# Fitting a minibinder to a thioredoxin fold protein

The starting design is a helical minibinder of 64 residues that rests its second and third helices against a thioredoxin fold domain-containing protein from Alphaproteobacteria.

Target: MNFMRKSGWAFLAVVMLTYTLPNVAASEFAKREDGIHAQTWFKNLSFLELRDDLAEATKAGKGLVVIFEQKGCGSCKKLHEINFANKKLVKFISKNFDVLQINMYGSKEVTDMDGSAIKERKYAERVLVQFTPTTLFYGKTGKEIFRIPGYLSPKFYRRAFEYVLDRGPQRKILFPRWSRDRARAEKAKGGS

Starting binder: MSEELKQKLKEKALEKIKENGVSDENSLKILSELEPVYGLDDYPDEEIIEIVSDVLDQYIESNQ

Structure prediction before any mutation:
């Protein structure tokens, strides 16, 4: 048993060499091994079996969301550093949705809703994601019902998630009209 | 929000609606573009949404 403690000194030296590499303290925010931002509240990304992920979200009374990102994306940085630093927004999203993350140029396997297995990059191409961030919402049938193209500030990002929860896309109510009606209703109840 | 800024937002939103049509995707692109260009971070979302929604409604009515 003490044999491993003596080996720990050699590991400490090796760990200290790897410890001098760029780390979380240098970037201020956690990153995944593929260089995109990490969030502890995102659902397990190692599987990306979208039919199973959708079934699991549905069973929990939640929607399924995929956020497409890439390394070095400035708008993705804003999404994580501004929007996901807002604890009320994160609590709202995580309560109502399972959130997955796909690297637009990644090589992890994705099993699509039709059962086909393709790389992250090919999946992003298949669903016509051309820039990041893109937030893609699925309906209960596995079809895309809505997407957020690019960065939105926390207030509109929240509104977009609320719109999906209220079945705005399926009800064919345009997002701006829905948002206006919602804002007016909130003002009438509480005043500001 | 000043009346001058409101008018600029109306004109820009209408321009983008004419250019790209009526859809949720275009509506979100309009909001994504208007906010940083005009520095709207300090305005309530209801003020911005009222403007964009009113322009959308007027466009739809004018093109029936």
């Amino acid at each position: 048993m003490n044999f491993m403690r003596k080996s720990g000194w050699a590991f400490l030296a090796v760990v200290m060499l790897t410890y001098t590499l760029p780390n979380v303290a240098a970037s201020e925010f956690a990153k995944r091994e593929d260089g995109i931002h990490a969030q502890t509240w995102f659902k397990n990304l190692s599987f990306l079996e979208l039919r199973d992920d959708l079934a699991e979200a549905t069973k929990a009374g939640k929607g399924l969301v995929v956020i497409f990102e890439q390394k070095g994306c400035g708008s993705c940085k804003k999404l994580h550093e501004i929007n996901f630093a807002n604890k009320k927004l994160v609590k709202f999203i995580s309560k109502n949705f399972d959130v997955l993350q796909i690297n637009m140029y990644g090589s992890k396997e994705v099993t699509d809703m039709d059962g086909s297995a393709i790389k992250e990059r090919k999946y992003a191409e298949r669903v016509l994601v051309q820039f990041t961030p893109t937030t893609l919402f699925y309906g209960k049938t596995g079809k895309e019902i809505f997407r957020i193209p690019g960065y939105l500030s926390p207030k509109f990002y929240r509104r977009a998630f609320e719109y999906v929860l209220d079945r705005g896309p399926q009800r064919k109510i345009l997002f701006p009209r829905w948002s206006r009606d919602r804002a007016r209703a909130e003002k009438a109840k509480g005043g500001s | 929000m000043s009346e001058e800024l409101k008018q600029k937002l109306k004109e820009k939103a209408l321009e983008k609606i004419k250019e790209n049509g009526v859809s949720d995707e275009n509506s979100l692109k309009i909001l994504s573009e208007l906010e940083p260009v005009y520095g709207l971070d300090d305005y309530p979302d209801e003020e911005i949404i009222e403007i964009v929604s009113d322009v959308l409604d007027q466009y739809i009515e004018s093109n029936q």

On binder helix 2, Leu28 and Leu31 cover a nonpolar patch formed by the target's Phe146, Pro149, Phe156 and Phe175, while Asp24, Ser32 and Glu35 supply hydrogen bonds. Helix 3 sets Ile48 and Ile49 against target Phe156 and turns acidic side chains toward target Arg159, Arg177, Arg180 and Arg184.

All structures and binding effects here are computed, not measured. Each step alters the parent, meaning the best binder so far.

## 1. Ser32Asp

What happens when a small polar residue on helix 2 becomes acidic? Ser32Asp is predicted to weaken binding greatly, so the parent stays.

Ser32 hydrogen-bonds to the backbone of target Tyr151, which the aspartate only grazes. The salt bridges from binder Glu35 to target Lys155 and from binder Asp45 to target Arg159 also disappear. In this parent, the new charge seems to unsettle more than its own site.

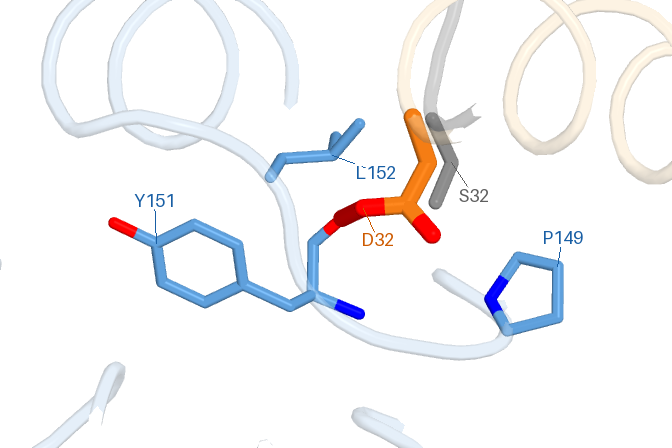
Ser32Asp, with the old side chain gray, the new one orange, and target Pro149, Tyr151 and Leu152 blue. Throughout, dashed lines are the polar contacts of just the one model drawn; the text goes by what most predictions agree on, which may be fewer bonds.

## 2. Ile49Lys

Can lysine stand in for isoleucine on helix 3? Ile49Lys sharply weakens predicted binding and is dropped.

Ile49 lies against target Phe156, Ser179 and Arg180. Lysine still reaches Phe156 and Ser179, but it brings a positive charge close to target Arg159. Repulsion, together with a poorer match to the aromatic ring, is a likely cause.

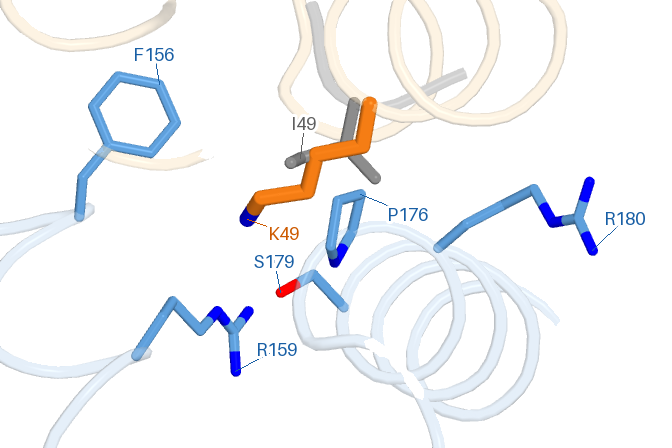
Ile49Lys among target Phe156, Arg159, Ser179 and Arg180.

## 3. Glu35Gln/Ile48Leu/Ile60Leu

How does the binder respond to an amide on helix 2 and two leucines on helix 3? Glu35Gln/Ile48Leu/Ile60Leu is predicted to weaken binding, and the parent stands.

Gln35 keeps the hydrogen bond to target Ser153 but loses the salt bridge to Lys155 and the contact with Phe156. Leu48 also slips off Phe156, while binder position 60 remains marginal. The cost cannot be assigned to any one substitution.

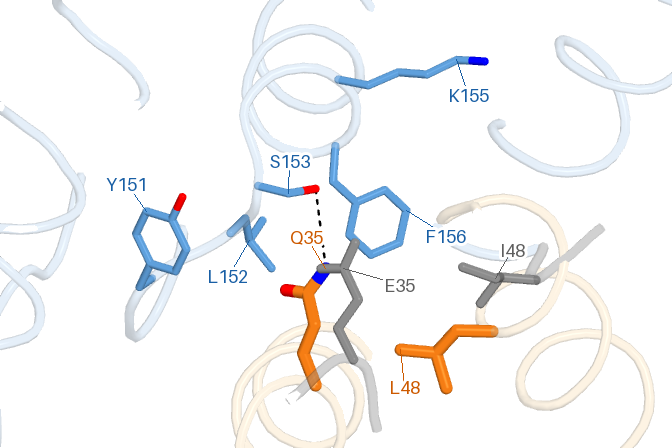
Glu35Gln and Ile48Leu near target Ser153, Lys155 and Phe156.

## 4. Ser27Phe

What does an aromatic ring do early in helix 2? Ser27Phe leaves predicted binding about the same and is not carried forward.

Serine touches target Pro176, and phenylalanine reaches Phe175 as well. However, binder Leu31 loses Phe175 and binder Val22 loses target Leu174, so the ring may simply trade one set of contacts for another.

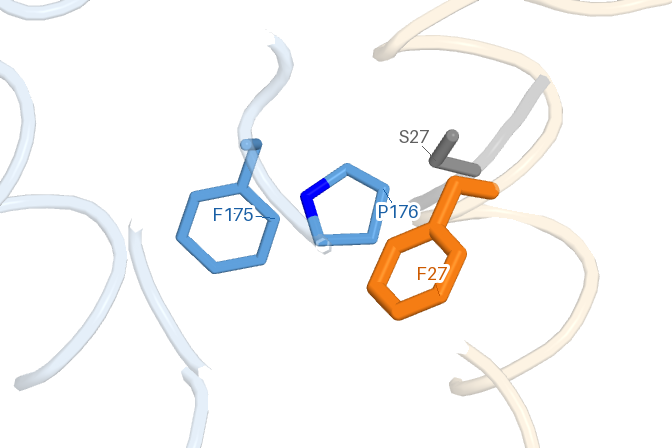
Ser27Phe beside target Phe175 and Pro176.

## 5. Asp24Glu/Leu28Phe/Leu31Ala

What if two side chains on helix 2 grow while a third shrinks? Asp24Glu/Leu28Phe/Leu31Ala is predicted to weaken binding severely, and all three are discarded.

In the parent, these residues together cover target Phe146, Pro149, Phe156 and Phe175, and Asp24 hydrogen-bonds to target Tyr163. The variant cannot be placed reliably on the target, so its contacts offer no explanation. A disrupted fit along this face is plausible.

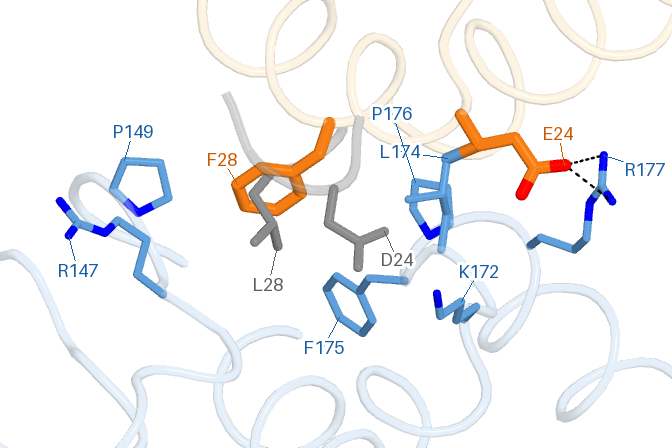
Asp24Glu and Leu28Phe with target Arg147, Pro149, Leu174 and Phe175.

## 6. Ile60Val

Does trimming one carbon near the end of helix 3 matter? Ile60Val weakens binding in the prediction, so isoleucine stays.

Ile60 only brushes target Leu174 and Arg177, and valine makes no lasting contact. Binder Val22 also leaves Leu174, but other contacts form elsewhere. These small shifts do not clearly explain the result.

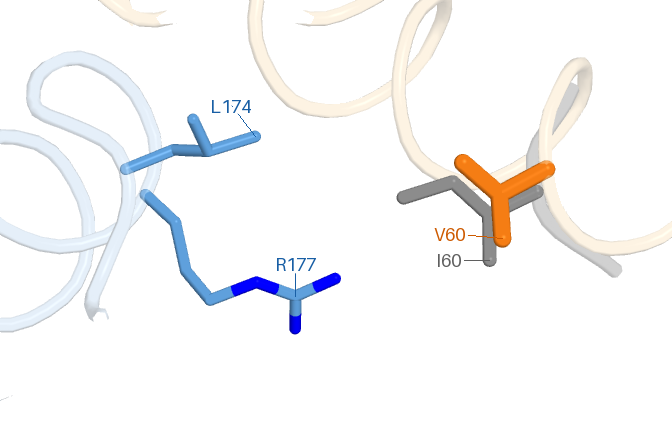
Ile60Val near target Leu174 and Arg177.

## 7. Asp24Glu

What comes of lengthening the acid at the start of helix 2 on its own? Asp24Glu is predicted to weaken binding greatly and is set aside.

Asp24 nestles among target Phe146, Tyr163, Leu174 and Phe175, hydrogen-bonding to Tyr163 and the Phe175 backbone. Glutamate retains only the contact with Phe146. Since the charge is unchanged, the site probably depends on aspartate's shorter reach. This substitution could be enough to explain step 5, though that does not clear the other two.

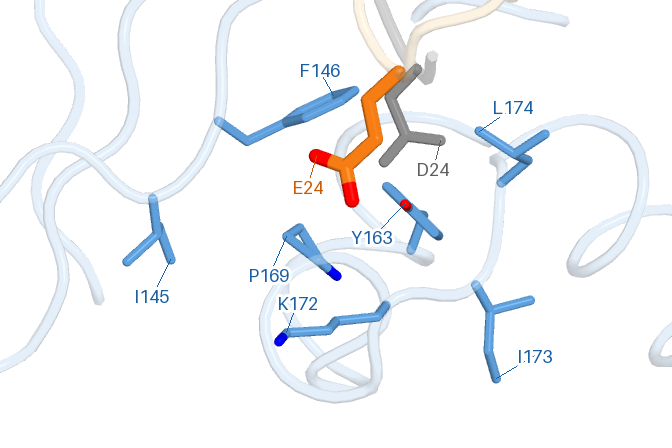
Asp24Glu with target Phe146, Tyr163 and Leu174.

## 8. Glu35Lys/Glu50Asp/Leu56Tyr

How does a charge reversal on helix 2 combine with a shorter acid and a new ring on helix 3? With Glu35Lys/Glu50Asp/Leu56Tyr, predicted binding is much weaker, and the parent is retained.

Lys35 gives up glutamate's contacts with target Ser153, Lys155 and Phe156. Asp50 loses the salt bridge to target Arg184, while Tyr56 touches target Leu174 and Pro176 as leucine does. The lost charge pairs are reasonable suspects, but neither is tested alone.

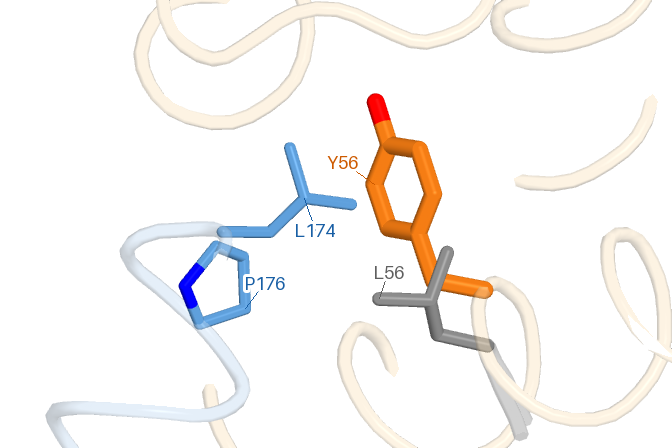
Leu56Tyr beside target Leu174 and Pro176.

## 9. Glu35Arg/Tyr43Thr/Asp54Leu

What follows from replacing an acid on each contacting helix and a tyrosine in the loop between them? Glu35Arg/Tyr43Thr/Asp54Leu is expected to weaken binding and is not kept.

Arg35 lacks glutamate's hold on target Ser153, Lys155 and Phe156, and Thr43 loses tyrosine's faint contact with Lys155. Leu54 cannot form aspartate's salt bridge to target Arg180. Removing acids opposite a basic surface probably contributes.

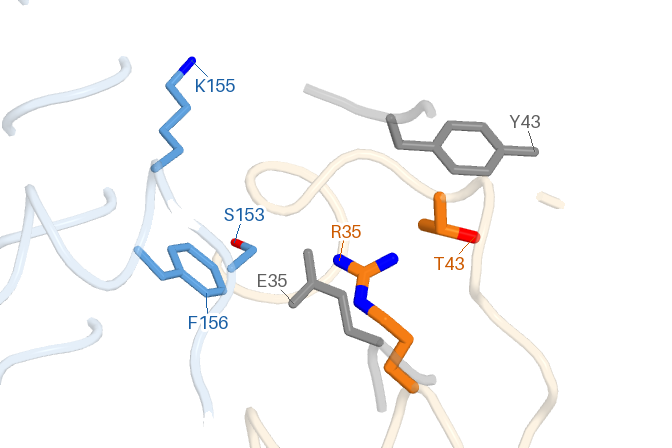
Glu35Arg and Tyr43Thr near target Ser153, Lys155 and Phe156.

## 10. Asp54Asn

How does an amide compare with an acid of similar size on helix 3? Asp54Asn is predicted to weaken binding, leaving the parent in place.

The salt bridge to target Arg180 becomes a hydrogen bond, with no other contact changing. This suggests that the negative charge itself is useful here.

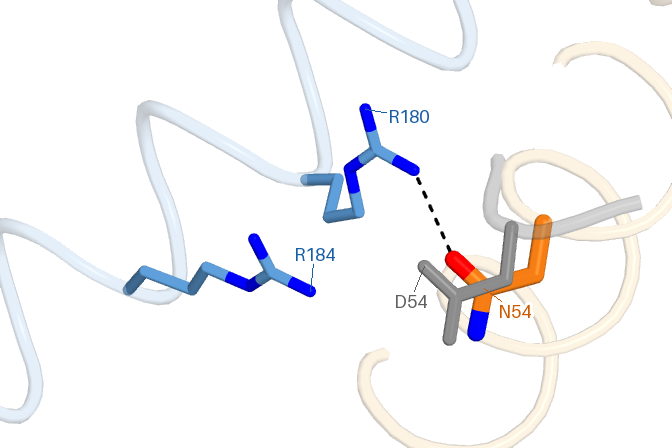
Asp54Asn with target Arg180 and Arg184.

## 11. Leu56Lys

What does a positive charge do farther along helix 3? Leu56Lys weakens modelled binding by a large margin and is dropped.

Leu56 rests on target Leu174 and Pro176, whereas lysine keeps only Pro176. Binder Ser32 and Ser53 also lose their hydrogen bonds to the target backbone. A charged tip likely suits this nonpolar spot poorly.

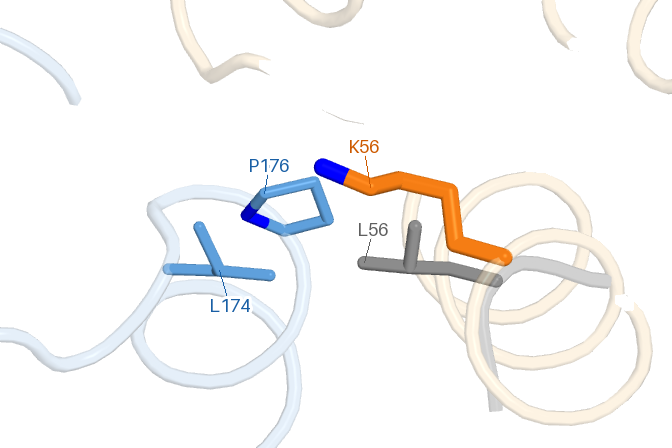
Leu56Lys beside target Leu174 and Pro176.

## 12. Ser53Asp

What if a serine in the middle of helix 3 becomes an acid? Ser53Asp is predicted to strengthen binding, and this design becomes the parent.

Ser53 touches target Pro176 and Arg180 and hydrogen-bonds to the Pro176 backbone. Aspartate gives up that bond but stays against the proline and forms salt bridges with target Arg177 and Arg180. Binder Asp54 and Asp57 lose their own bridges to Arg180, so the gain may come from a better placed charge.

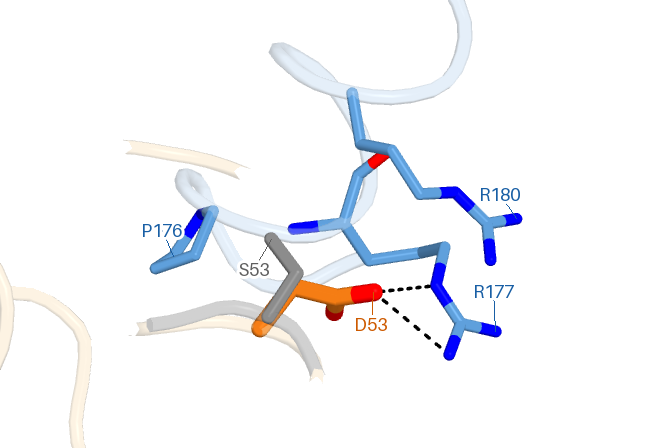
Ser53Asp among target Pro176, Arg177 and Arg180.

## 13. Leu28Tyr

How does tyrosine fare in place of a helix 2 leucine? Leu28Tyr is predicted to weaken binding drastically, so the Ser53Asp parent stays.

Leu28 sits among target Phe146, Pro149 and Phe175. With tyrosine, no dependable bound arrangement emerges to inspect. The ring may be too bulky, which would also fit the phenylalanine variant in step 5.

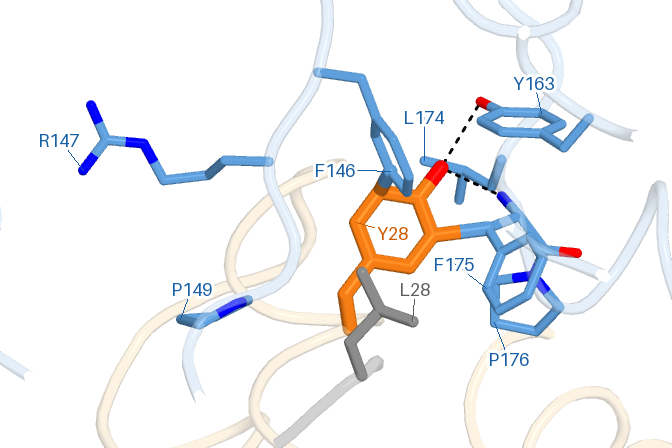
Leu28Tyr with target Phe146, Pro149, Tyr163 and Phe175.

## 14. Leu14Ala/Lys29Glu/Pro36Glu

What do an alanine on helix 1 and two glutamates on helix 2 bring? Leu14Ala/Lys29Glu/Pro36Glu strengthens predicted binding, and all three join Ser53Asp in the parent.

Positions 14 and 36 have no persistent target contact before or after, and Glu29 touches target Pro149 as lysine does. Binder Glu25 newly reaches target Arg147. The contacts explain little, though added negative charge may suit the basic surface, and removing proline may steady the helix.

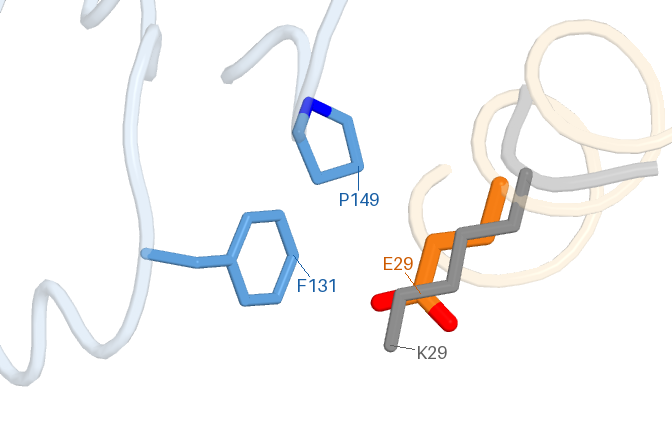
Lys29Glu near target Phe131 and Pro149.

## 15. Ser32Asp

How does the substitution from step 1 behave in the current parent? This time Ser32Asp is predicted to strengthen binding, and it is kept.

The hydrogen bond to the backbone of target Tyr151 is again lost, and aspartate only skims Tyr151 and Leu152. Now, however, the salt bridges to target Lys155 and Arg159 survive. Binder Leu28 gains target Ile148, binder Glu46 meets Arg159, and the backbone of binder Tyr43 hydrogen-bonds to Lys155, although a few other contacts fade. The benefit seems indirect and dependent on the surrounding sequence.

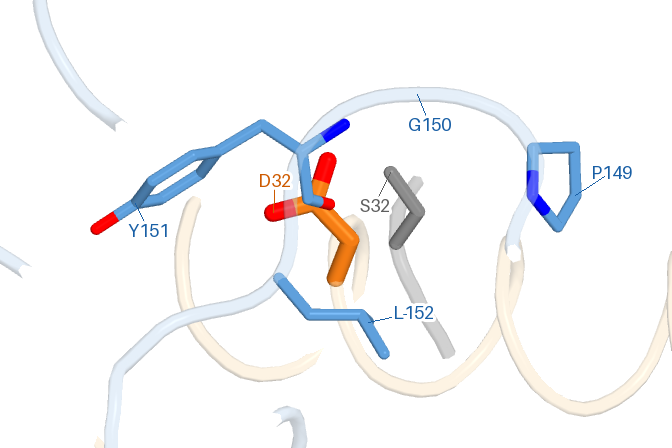
Ser32Asp beside target Pro149, Gly150, Tyr151 and Leu152.

## The resulting design

The best design carries Leu14Ala/Lys29Glu/Ser32Asp/Pro36Glu/Ser53Asp. Its interface is modelled with confidence, and it is predicted to bind far more strongly than the start.

Final binder: MSEELKQKLKEKAAEKIKENGVSDENSLEILDELEEVYGLDDYPDEEIIEIVDDVLDQYIESNQ

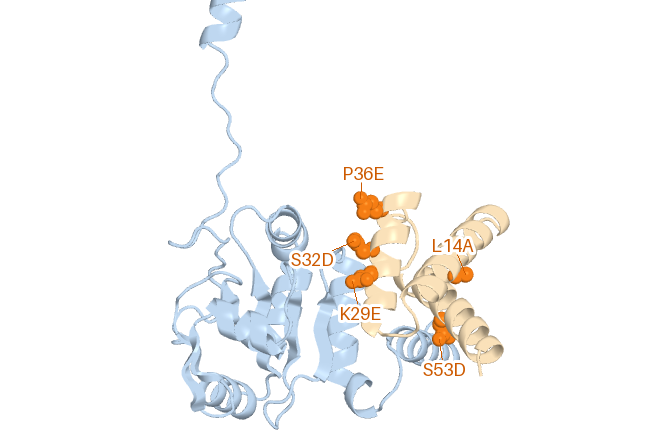
The final complex, with the target pale blue, the binder pale orange, and side chains that differ from the start as orange spheres.

## What this target wants from a binder

The predictions favor an aliphatic center, with binder Leu28, Leu31, Ile48, Ile49 and Leu56 covering target Phe146, Pro149, Phe156, Phe175 and Pro176. Beside it, they favor the short acid Asp24, which hydrogen-bonds to target Tyr163 and the Phe175 backbone.

Around that center, acids are preferred. Binder Glu35 pairs with target Lys155, Asp45 and Glu46 with target Arg159, and Glu50 with target Arg184. Binder Asp53, the clearest direct gain, bridges target Arg177 and Arg180, with binder Asp57 also reaching Arg177.

The predictions argue against lysine at binder positions 49 and 56, tyrosine and perhaps other rings at 28, glutamate at 24, and valine at 60. Removing the acid at 54 is also disfavored in the starting design, as is every combination that replaces Glu35. Position 32 depends on context, with aspartate favored only once the other retained substitutions are in place.